Scientist: The target is a DUF2147 domain-containing protein from Candidatus Paracaedibacteraceae.

Target sequence: MKTFFSMILMTGAVFAFNPEGYWFTANNDAKVHITKRGDALFGTIVDLKEKCRDGKPKVDMETNQPTIGLEIVKNFKPDGENRWAEGTVRDPKEGKTYSGTIEMPNDNQLHLRGFVGIELFGRTSEWHRATKDAKIPGSESDTTCSK

Starting minibinder: SNMTAEEIKELIETLEAQKEIAIDHRDNNDDGALAQVFGPPKGDPYSRFVRENADLIIRILEIKIEILKEELKKVQ

The predicted pose of the binder on its target:
Amino acid sequence: MKTFFSMILMTGAVFAFNPEGYWFTANNDAKVHITKRGDALFGTIVDLKEKCRDGKPKVDMETNQPTIGLEIVKNFKPDGENRWAEGTVRDPKEGKTYSGTIEMPNDNQLHLRGFVGIELFGRTSEWHRATKDAKIPGSESDTTCSK
Amino acid sequence: SNMTAEEIKELIETLEAQKEIAIDHRDNNDDGALAQVFGPPKGDPYSRFVRENADLIIRILEIKIEILKEELKKVQ
């Protein structure tokens, strides 16, 4: 009689969701492209729902840099399964930068928490995956700001 | 070690921002601090904890801020 015993493989656990790609922010105000540099996450605004203010392209309130092209997600380091921490997130409307954490409950949702000091004092934003070519719902197709 | 006036001011600003966030969670203020960037308060565990313990958290922050304001007077 042939004895058969199973070997438990260590490779079959949980697969990490991929944070890279394109994301619509919680209120569909922006589209963000997240990429990795090494293991750290970085994200750049690639489009805005409302591209202009007072007939001019929107800029960061503090630095006057164009909001489109601004890297608002910086240096989020791996911190367990589907979680990144020790990063920063900038709000160009306020011109302020917050401490941040990222968590992915599934491949199509990204939860970005911004906070002051410790995570207790903050808010979580729910971002939804978008395709590269998807337009922000309700956005203008014309990028000319002159009136 | 003694804090400089600038270090004390920065810490006060941090604690004031934390207090504002706690008040917004207590009052369910959808237009408060961080709400424009991150949306209204959610039912997440952090927001629930702050809301359920808001009076104590806010009082602790107020006491810390008052102590630091008195310390700032001494070093200016």
């Amino acid at each position: 009689m042939k004895t058969f015993f199973s070997m438990i493989l260590m490779t079959g656990a949980v697969f990490a969701f991929n944070p890279e790609g394109y994301w619509f922010t919680a209120n569909n105000d922006a589209k963000v492209h997240i990429t990795k540099r090494g293991d750290a996450l970085f994200g750049t605004i690639v489009d805005l729902k409302e591209k202009c203010r007072d007939g001019k392209p929107k800029v960061d309130m503090e630095t006057n840099q164009p909001t489109i092209g601004l890297e608002i997600v910086k240096n989020f380091k791996p911190d367990g399964e589907n979680r990144w921490a020790e990063g920063t997130v900038r709000d160009p409307k306020e011109g302020k930068t917050y401490s941040g954490t990222i968590e992915m409950p599934n491949d199509n949702q990204l939860h970005l928490r911004g906070f002051v000091g410790i995570e207790l004092f903050g808010r979580t934003s729910e971002w939804h995956r978008a395709t590269k070519d998807a337009k922000i719902p309700g956005s203008e197709s014309d990028t000319t700001c002159s009136k | 070690s003694n804090m400089t006036a600038e270090e004390i001011k920065e810490l006060i600003e941090t604690l004031e921002a934390q207090k504002e966030i706690a008040i917004d969670h207590r009052d369910n203020n959808d237009d408060g601090a961080l709400a424009q960037v991150f949306g209204p308060p959610k039912g997440d565990p952090y927001s629930r904890f702050v809301r359920e313990n808001a009076d104590l958290i806010i009082r602790i922050l107020e006491i810390k801020i008052e102590i630091l304001k008195e310390e700032l007077k001494k070093v200016q």

Colleague: All structures and binding effects here are computed predictions, not measurements.

Scientist: Would the binder's Q18I mutant bind less well than the starting design?

Colleague: Yes, far less well, by prediction. Gln18, in helix 1, rests against the target's Val116 and Phe121 and hydrogen-bonds to the Val116 backbone. Isoleucine keeps the packing but cannot make that bond, which probably explains the loss.

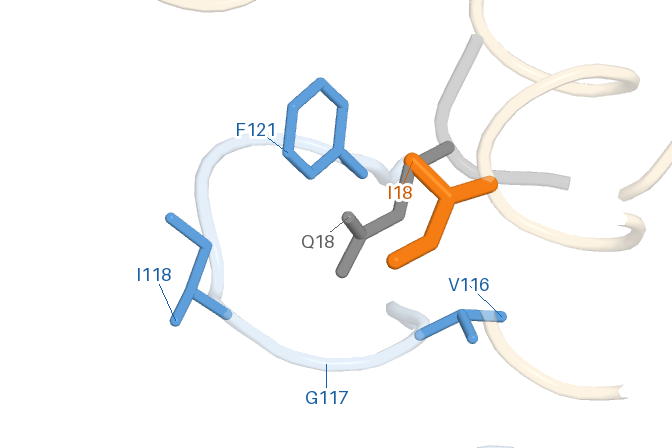
Q18I near the target's Val116 and Phe121, with the old side chain gray, the new one orange and target residues blue. The close-ups each come from a single predicted structure, whose polar contacts are dashed; the discussion ignores those that don't recur across predictions.

Scientist: Do Q18S, I21K, H25N and F49M together leave binding unchanged?

Colleague: No, predicted binding drops sharply. The original residues line the target's loop from Val116 to Gly122, and putting a charge at Ile21 may suit that greasy surface poorly. The mutant cannot be placed reliably, though, so its contacts are unknown.

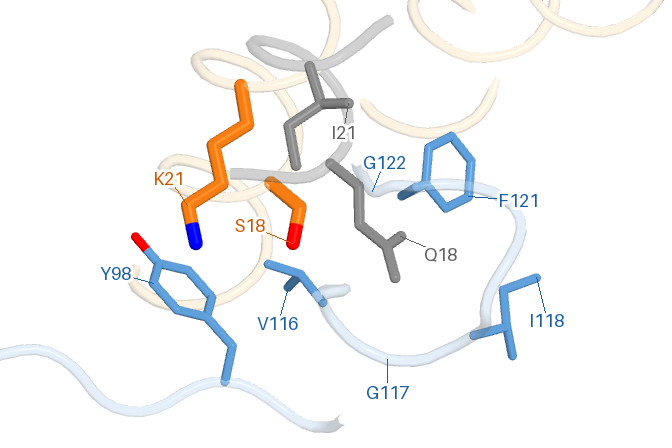
Q18S and I21K laid onto the earlier pose, near the target's Val116 and Phe121.

Scientist: Could I57M give a tighter hold?

Colleague: No, the modelled hold is much looser. Ile57, in helix 3, packs against the target's Phe121. Methionine also reaches Val116, but the binder shifts and Gln18 loses its bond to that residue's backbone. The branched side chain may seat the helices better.

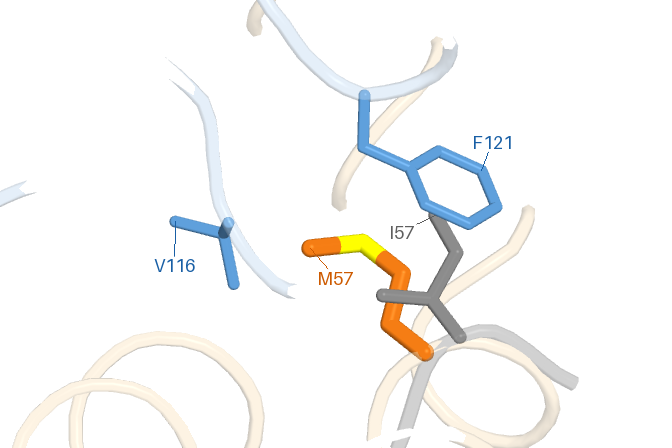
I57M by the target's Val116 and Phe121, with the old binder laid onto the new pose.

Scientist: Does combining L34E, K42E, Y46F and V50T enhance binding?

Colleague: No, it greatly reduces predicted binding. Glu34 trades packing for a salt bridge to the target's Lys93. The binder moves, and positions 46 and 50 both leave the target's Leu120. Lost hydrophobic contact may matter, but no single mutation can be blamed.

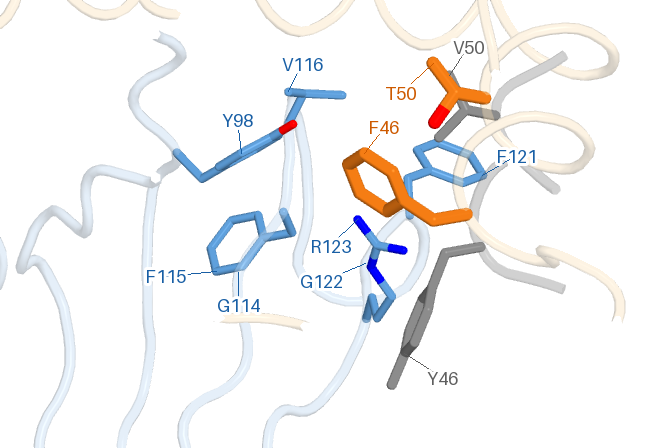
Y46F and V50T near the target's Tyr98, Val116 and Arg123, with the old binder laid onto the new pose.

Scientist: Would Y46R bind less well than the starting design?

Colleague: No, it is predicted to bind better, and becomes the template for further mutations. Tyr46, in helix 3, lies against the target's Arg113, Glu119 and Leu120. Arginine keeps those contacts and adds a salt bridge to Glu119, apparently outweighing the like charge of Arg113. The pose also shifts, letting the binder's Asp44 and Ser47 hydrogen-bond to the target's Thr124 and Arg113, respectively.

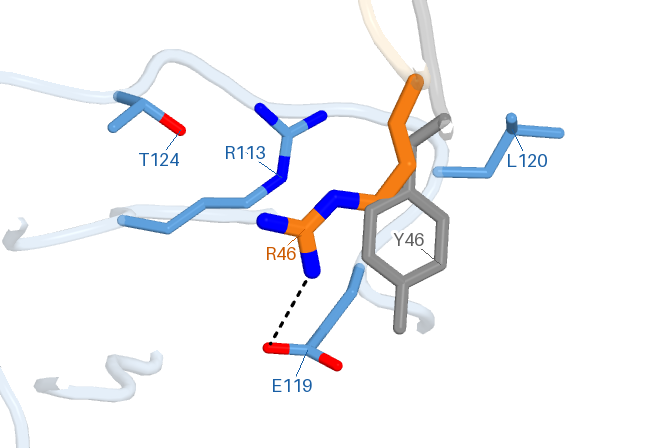
Y46R among the target's Arg113, Glu119 and Leu120.

Scientist: Do L34F, R46Q, S47A and L61G leave binding unchanged?

Colleague: No, computed binding falls steeply. Gln46 hydrogen-bonds to the target's Arg113 but gives up the Glu119 salt bridge. Ala47 lacks serine's hydrogen-bonding hydroxyl, and Gly61 has no side chain to lay against the target's Phe121. Any of these could contribute, while position 34 has no lasting contact either way.

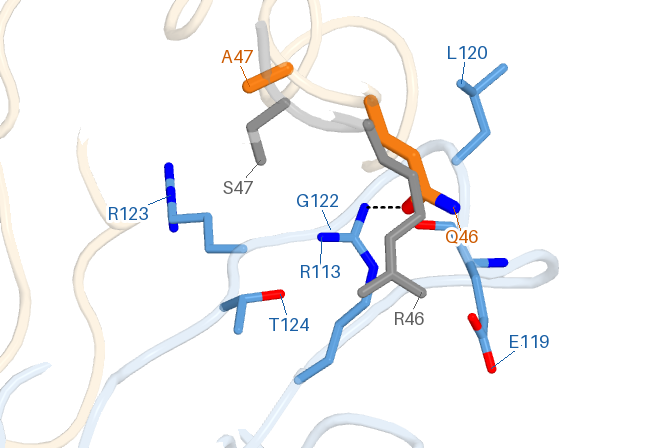
R46Q and S47A near the target's Arg113, Glu119 and Gly122.

Scientist: Could T14I, Q36R, K42T and S47D tighten the hold?

Colleague: Yes, the predicted hold is much tighter, and this becomes the template. In a shifted pose, Asp47 replaces serine's hydrogen bond to the target's Arg113 with a salt bridge and packs against Arg123. An acid plausibly suits that basic patch. Thr42, in the binder's loop, settles against the target's Thr124, and the Arg36 backbone bonds to the target's Asn27, while Ile14 only grazes Val116. The binder's Asn29 also gains bonds to Arg123. This mutant alone cannot apportion the credit.

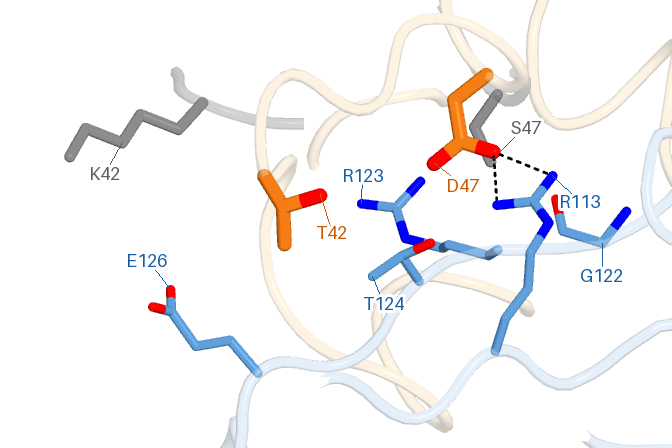
S47D and K42T near the target's Arg113, Arg123 and Thr124.

Scientist: Does the mutant with Q18M, L34M, R36G and V50I enhance binding?

Colleague: No, predicted binding is far weaker. Met34 spreads across the target's Tyr98 and its neighbours, and Ile50 reaches Phe121. But Met18 cannot hydrogen-bond to the target's Val116, and Gly36 bonds to Asp91 instead of Asn27. Extra packing seems not to compensate.

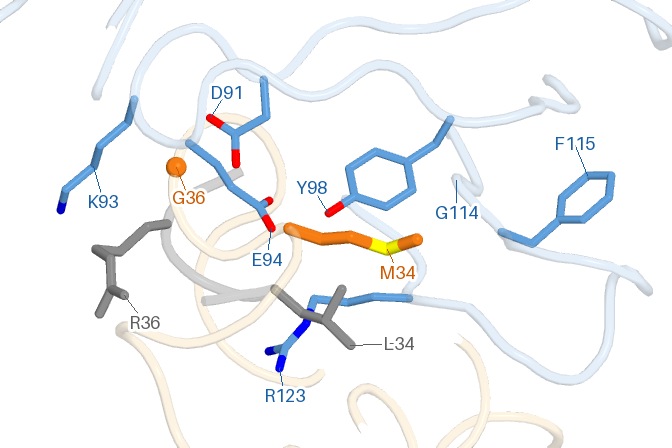
L34M and R36G near the target's Asp91, Glu94 and Tyr98, with the old binder laid onto the new pose.

Scientist: Would T42K bind less well than the template?

Colleague: Yes, less well in the model. The restored lysine only brushes the target's Thr124, where threonine packs, and helix 2 loses its backbone bonds to the target's Asn27. So Thr42 appears to contribute to the template's advantage.

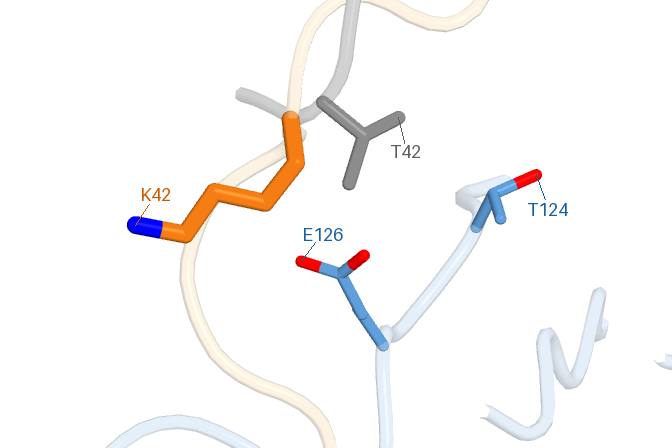
T42K beside the target's Thr124 and Glu126.

Scientist: Does R36S leave binding unchanged?

Colleague: No, predicted binding goes down. Ser36, in helix 2, merely skims the target's Asp29 and Lys93, and the bonds to the target's Asn27 disappear. Since Arg36 bonds through its backbone, the contacts don't show why its side chain matters.

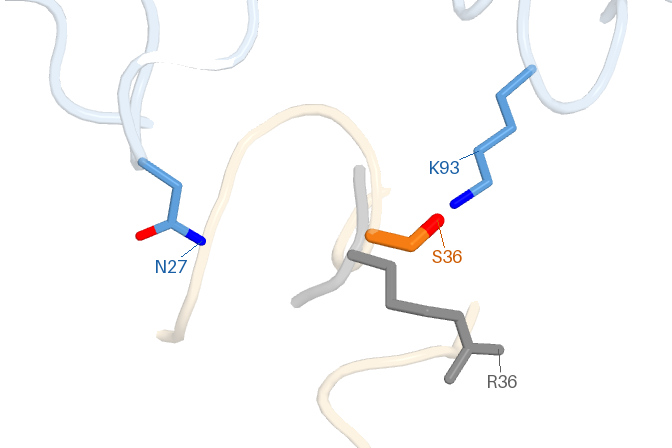
R36S near the target's Asn27 and Lys93.

Scientist: Could T42A give a tighter hold?

Colleague: No, a looser one is expected. Alanine still packs against the target's Thr124 and even adds a backbone hydrogen bond, yet the bonds to the target's Asn27 again vanish. With both longer and shorter side chains faring worse, threonine may position this stretch best.

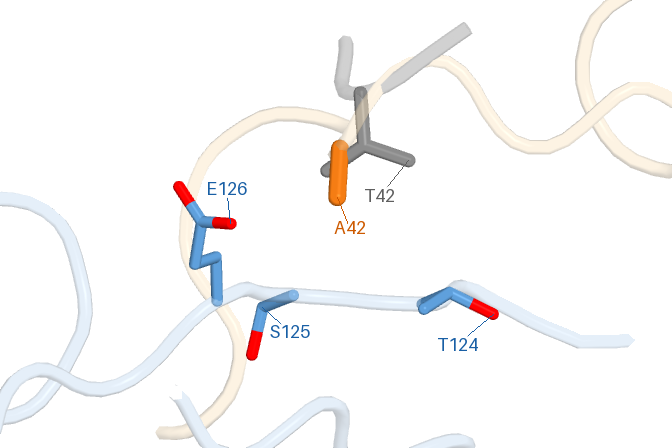
T42A beside the target's Thr124, Ser125 and Glu126.

Scientist: Do L34G, R46M, D47S and L61M enhance binding?

Colleague: No, they reduce computed binding greatly. Met46 and Ser47 still touch the target's Arg113, but their predecessors' salt bridges, to Glu119 and Arg113, are gone. Met61 stays on the target's Phe121, and Gly34 swaps packing for backbone bonds. The lost charge pairs are a plausible cause, though not an isolated one.

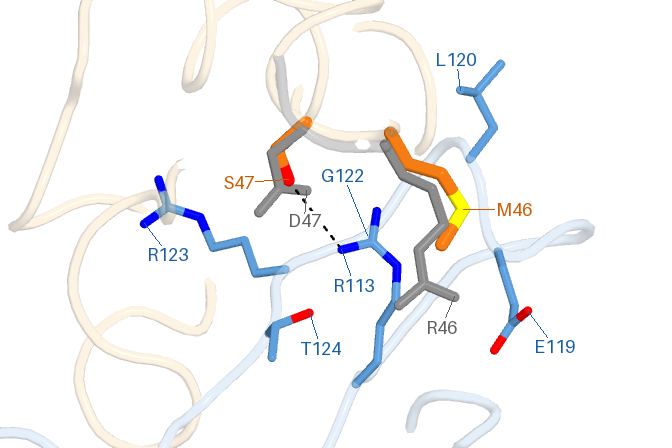
R46M and D47S near the target's Arg113, Glu119 and Arg123.

Scientist: Would D44S bind less well?

Colleague: Yes, far less well, the prediction says. Asp44, in the loop before helix 3, forms a salt bridge with the target's Arg113 and a hydrogen bond with Thr124. Serine, shorter and neutral, hardly reaches either, which suggests the carboxylate is an anchor.

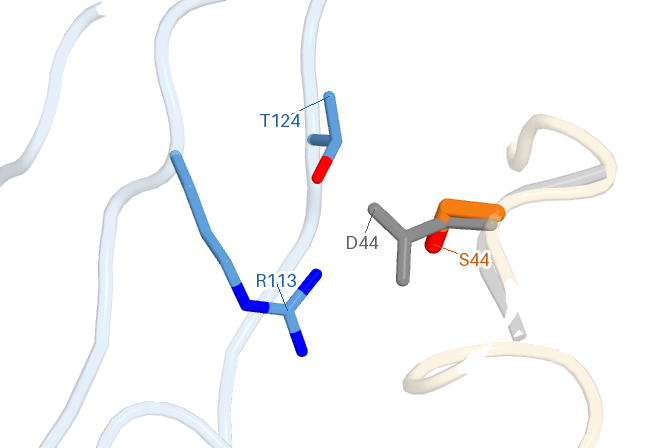
D44S near the target's Arg113 and Thr124.

Scientist: Do Q18H, H25F, A35M and V37H leave binding unchanged?

Colleague: No, modelled binding falls a long way. His18 preserves the bond to the target's Val116, Met35 packs against Tyr98, and His37 bonds to Asp91. However, Phe25 cannot hydrogen-bond to the target's Gly122, and the binder's Asn29 lets go of Arg123. Keeping the bond at position 18 is apparently not enough.

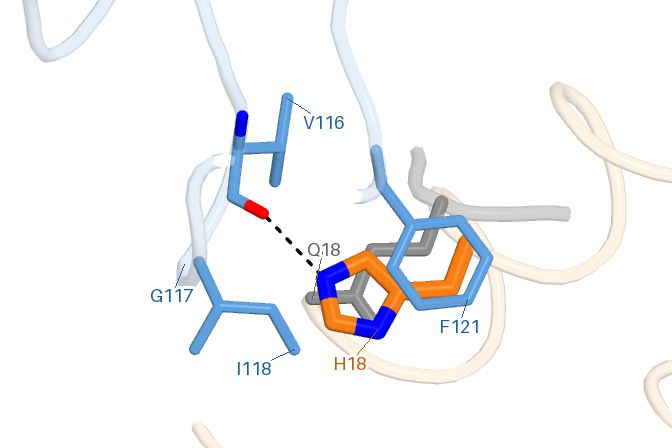
Q18H near the target's Val116 and Phe121.

Scientist: Could F38Q tighten the hold?

Colleague: No, the predicted hold is looser. Phe38, in helix 2, lies across the target's Tyr98, Gly114, Arg123 and Ser125, with a backbone bond to Ser125. Glutamine loses all of that and only grazes the target's Asn27. This strand surface seems to prefer a broad hydrophobic ring.

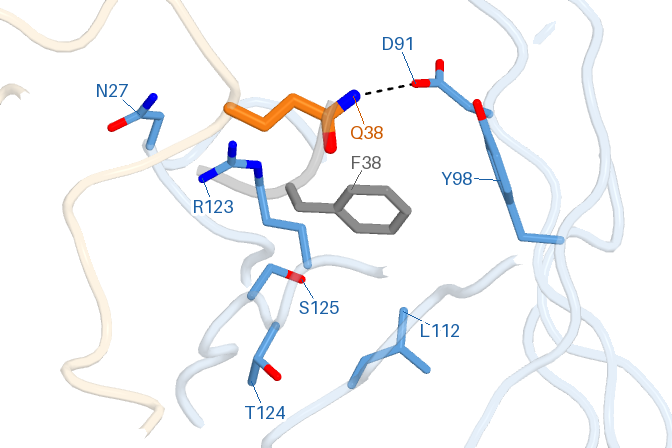
F38Q near the target's Tyr98, Arg123 and Ser125.

Scientist: Does combining H25Y, L34G, A35S and D47S enhance binding?

Colleague: No, predicted binding is greatly reduced. Tyr25 keeps the bond to the target's Gly122, but Ser47 offers Arg113 only a hydrogen bond in place of a salt bridge. Gly34 loses its packing on the target's Arg123, and Ser35 its bond to Asn27. The harm may be shared.

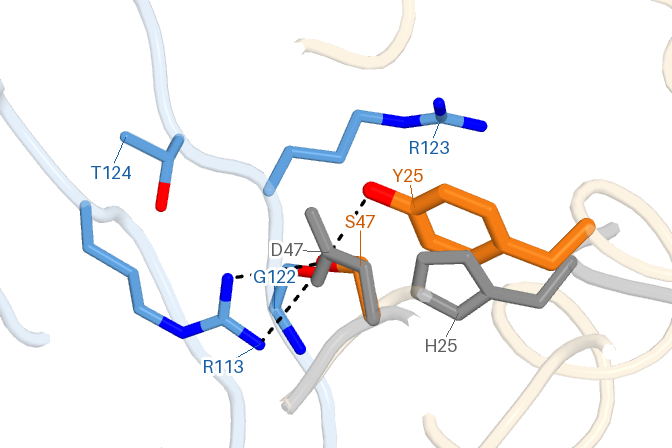
D47S and H25Y near the target's Arg113, Gly122 and Arg123.

Scientist: Would Q18G, F38M, G39S and P40A bind less well than the template?

Colleague: Yes, much less well, as modelled. Gly18 loses the bond to the target's Val116. The binder shifts and positions 38 to 40 come away, giving up Phe38's packing and Gly39's backbone bond to the target's Arg123. Replacing glycine and proline may also reshape the loop.

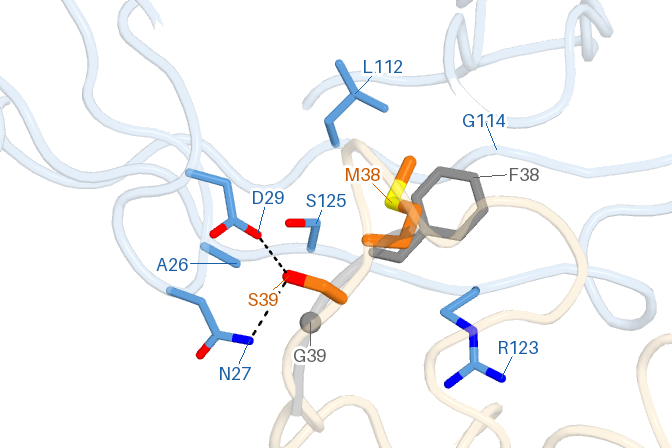
F38M and G39S near the target's Gly114, Arg123 and Ser125.

Scientist: Which design is best overall?

Colleague: The one carrying T14I, Q36R, K42T, Y46R and S47D. It is predicted to bind far better than the start, with a confidently modelled interface.

Its sequence: SNMTAEEIKELIEILEAQKEIAIDHRDNNDDGALARVFGPPTGDPRDRFVRENADLIIRILEIKIEILKEELKKVQ

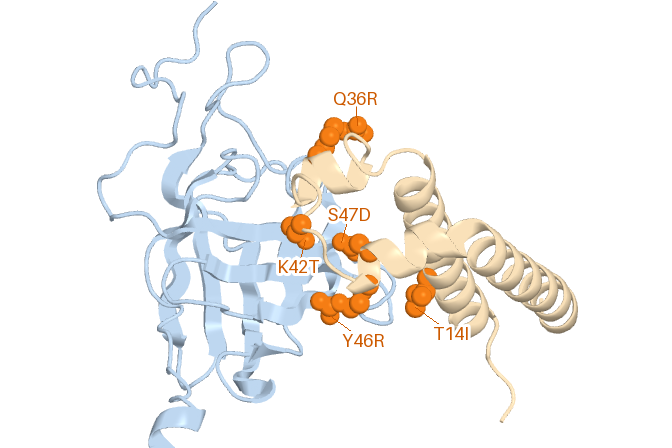
The final complex, with the target pale blue, the binder pale orange and side chains that differ from the start as orange spheres.

Scientist: What does this target want from a binder?

Colleague: The predictions favor matched charges: binder acids at 44 and 47 facing the target's Arg113, and arginine at 46 reaching Glu119. Around the target's Val116, Leu120 and Phe121, they favor hydrophobic side chains at binder positions 21, 50, 57 and 61, with Gln18 and His25 bonding to that loop's backbone. The binder's Phe38 covers the strands, Thr42 meets the target's Thr124, and Arg36 is preferred to serine for unclear reasons.

Single mutations support the choices at 18, 36, 38, 42, 44, 46 and 57, while the others rest on combinations or contacts alone. The predictions disfavor removing the salt bridges, making position 18 purely hydrophobic or position 38 polar, and replacing Ile57 with methionine. Added packing does not appear to repay the loss of well-placed polar bonds.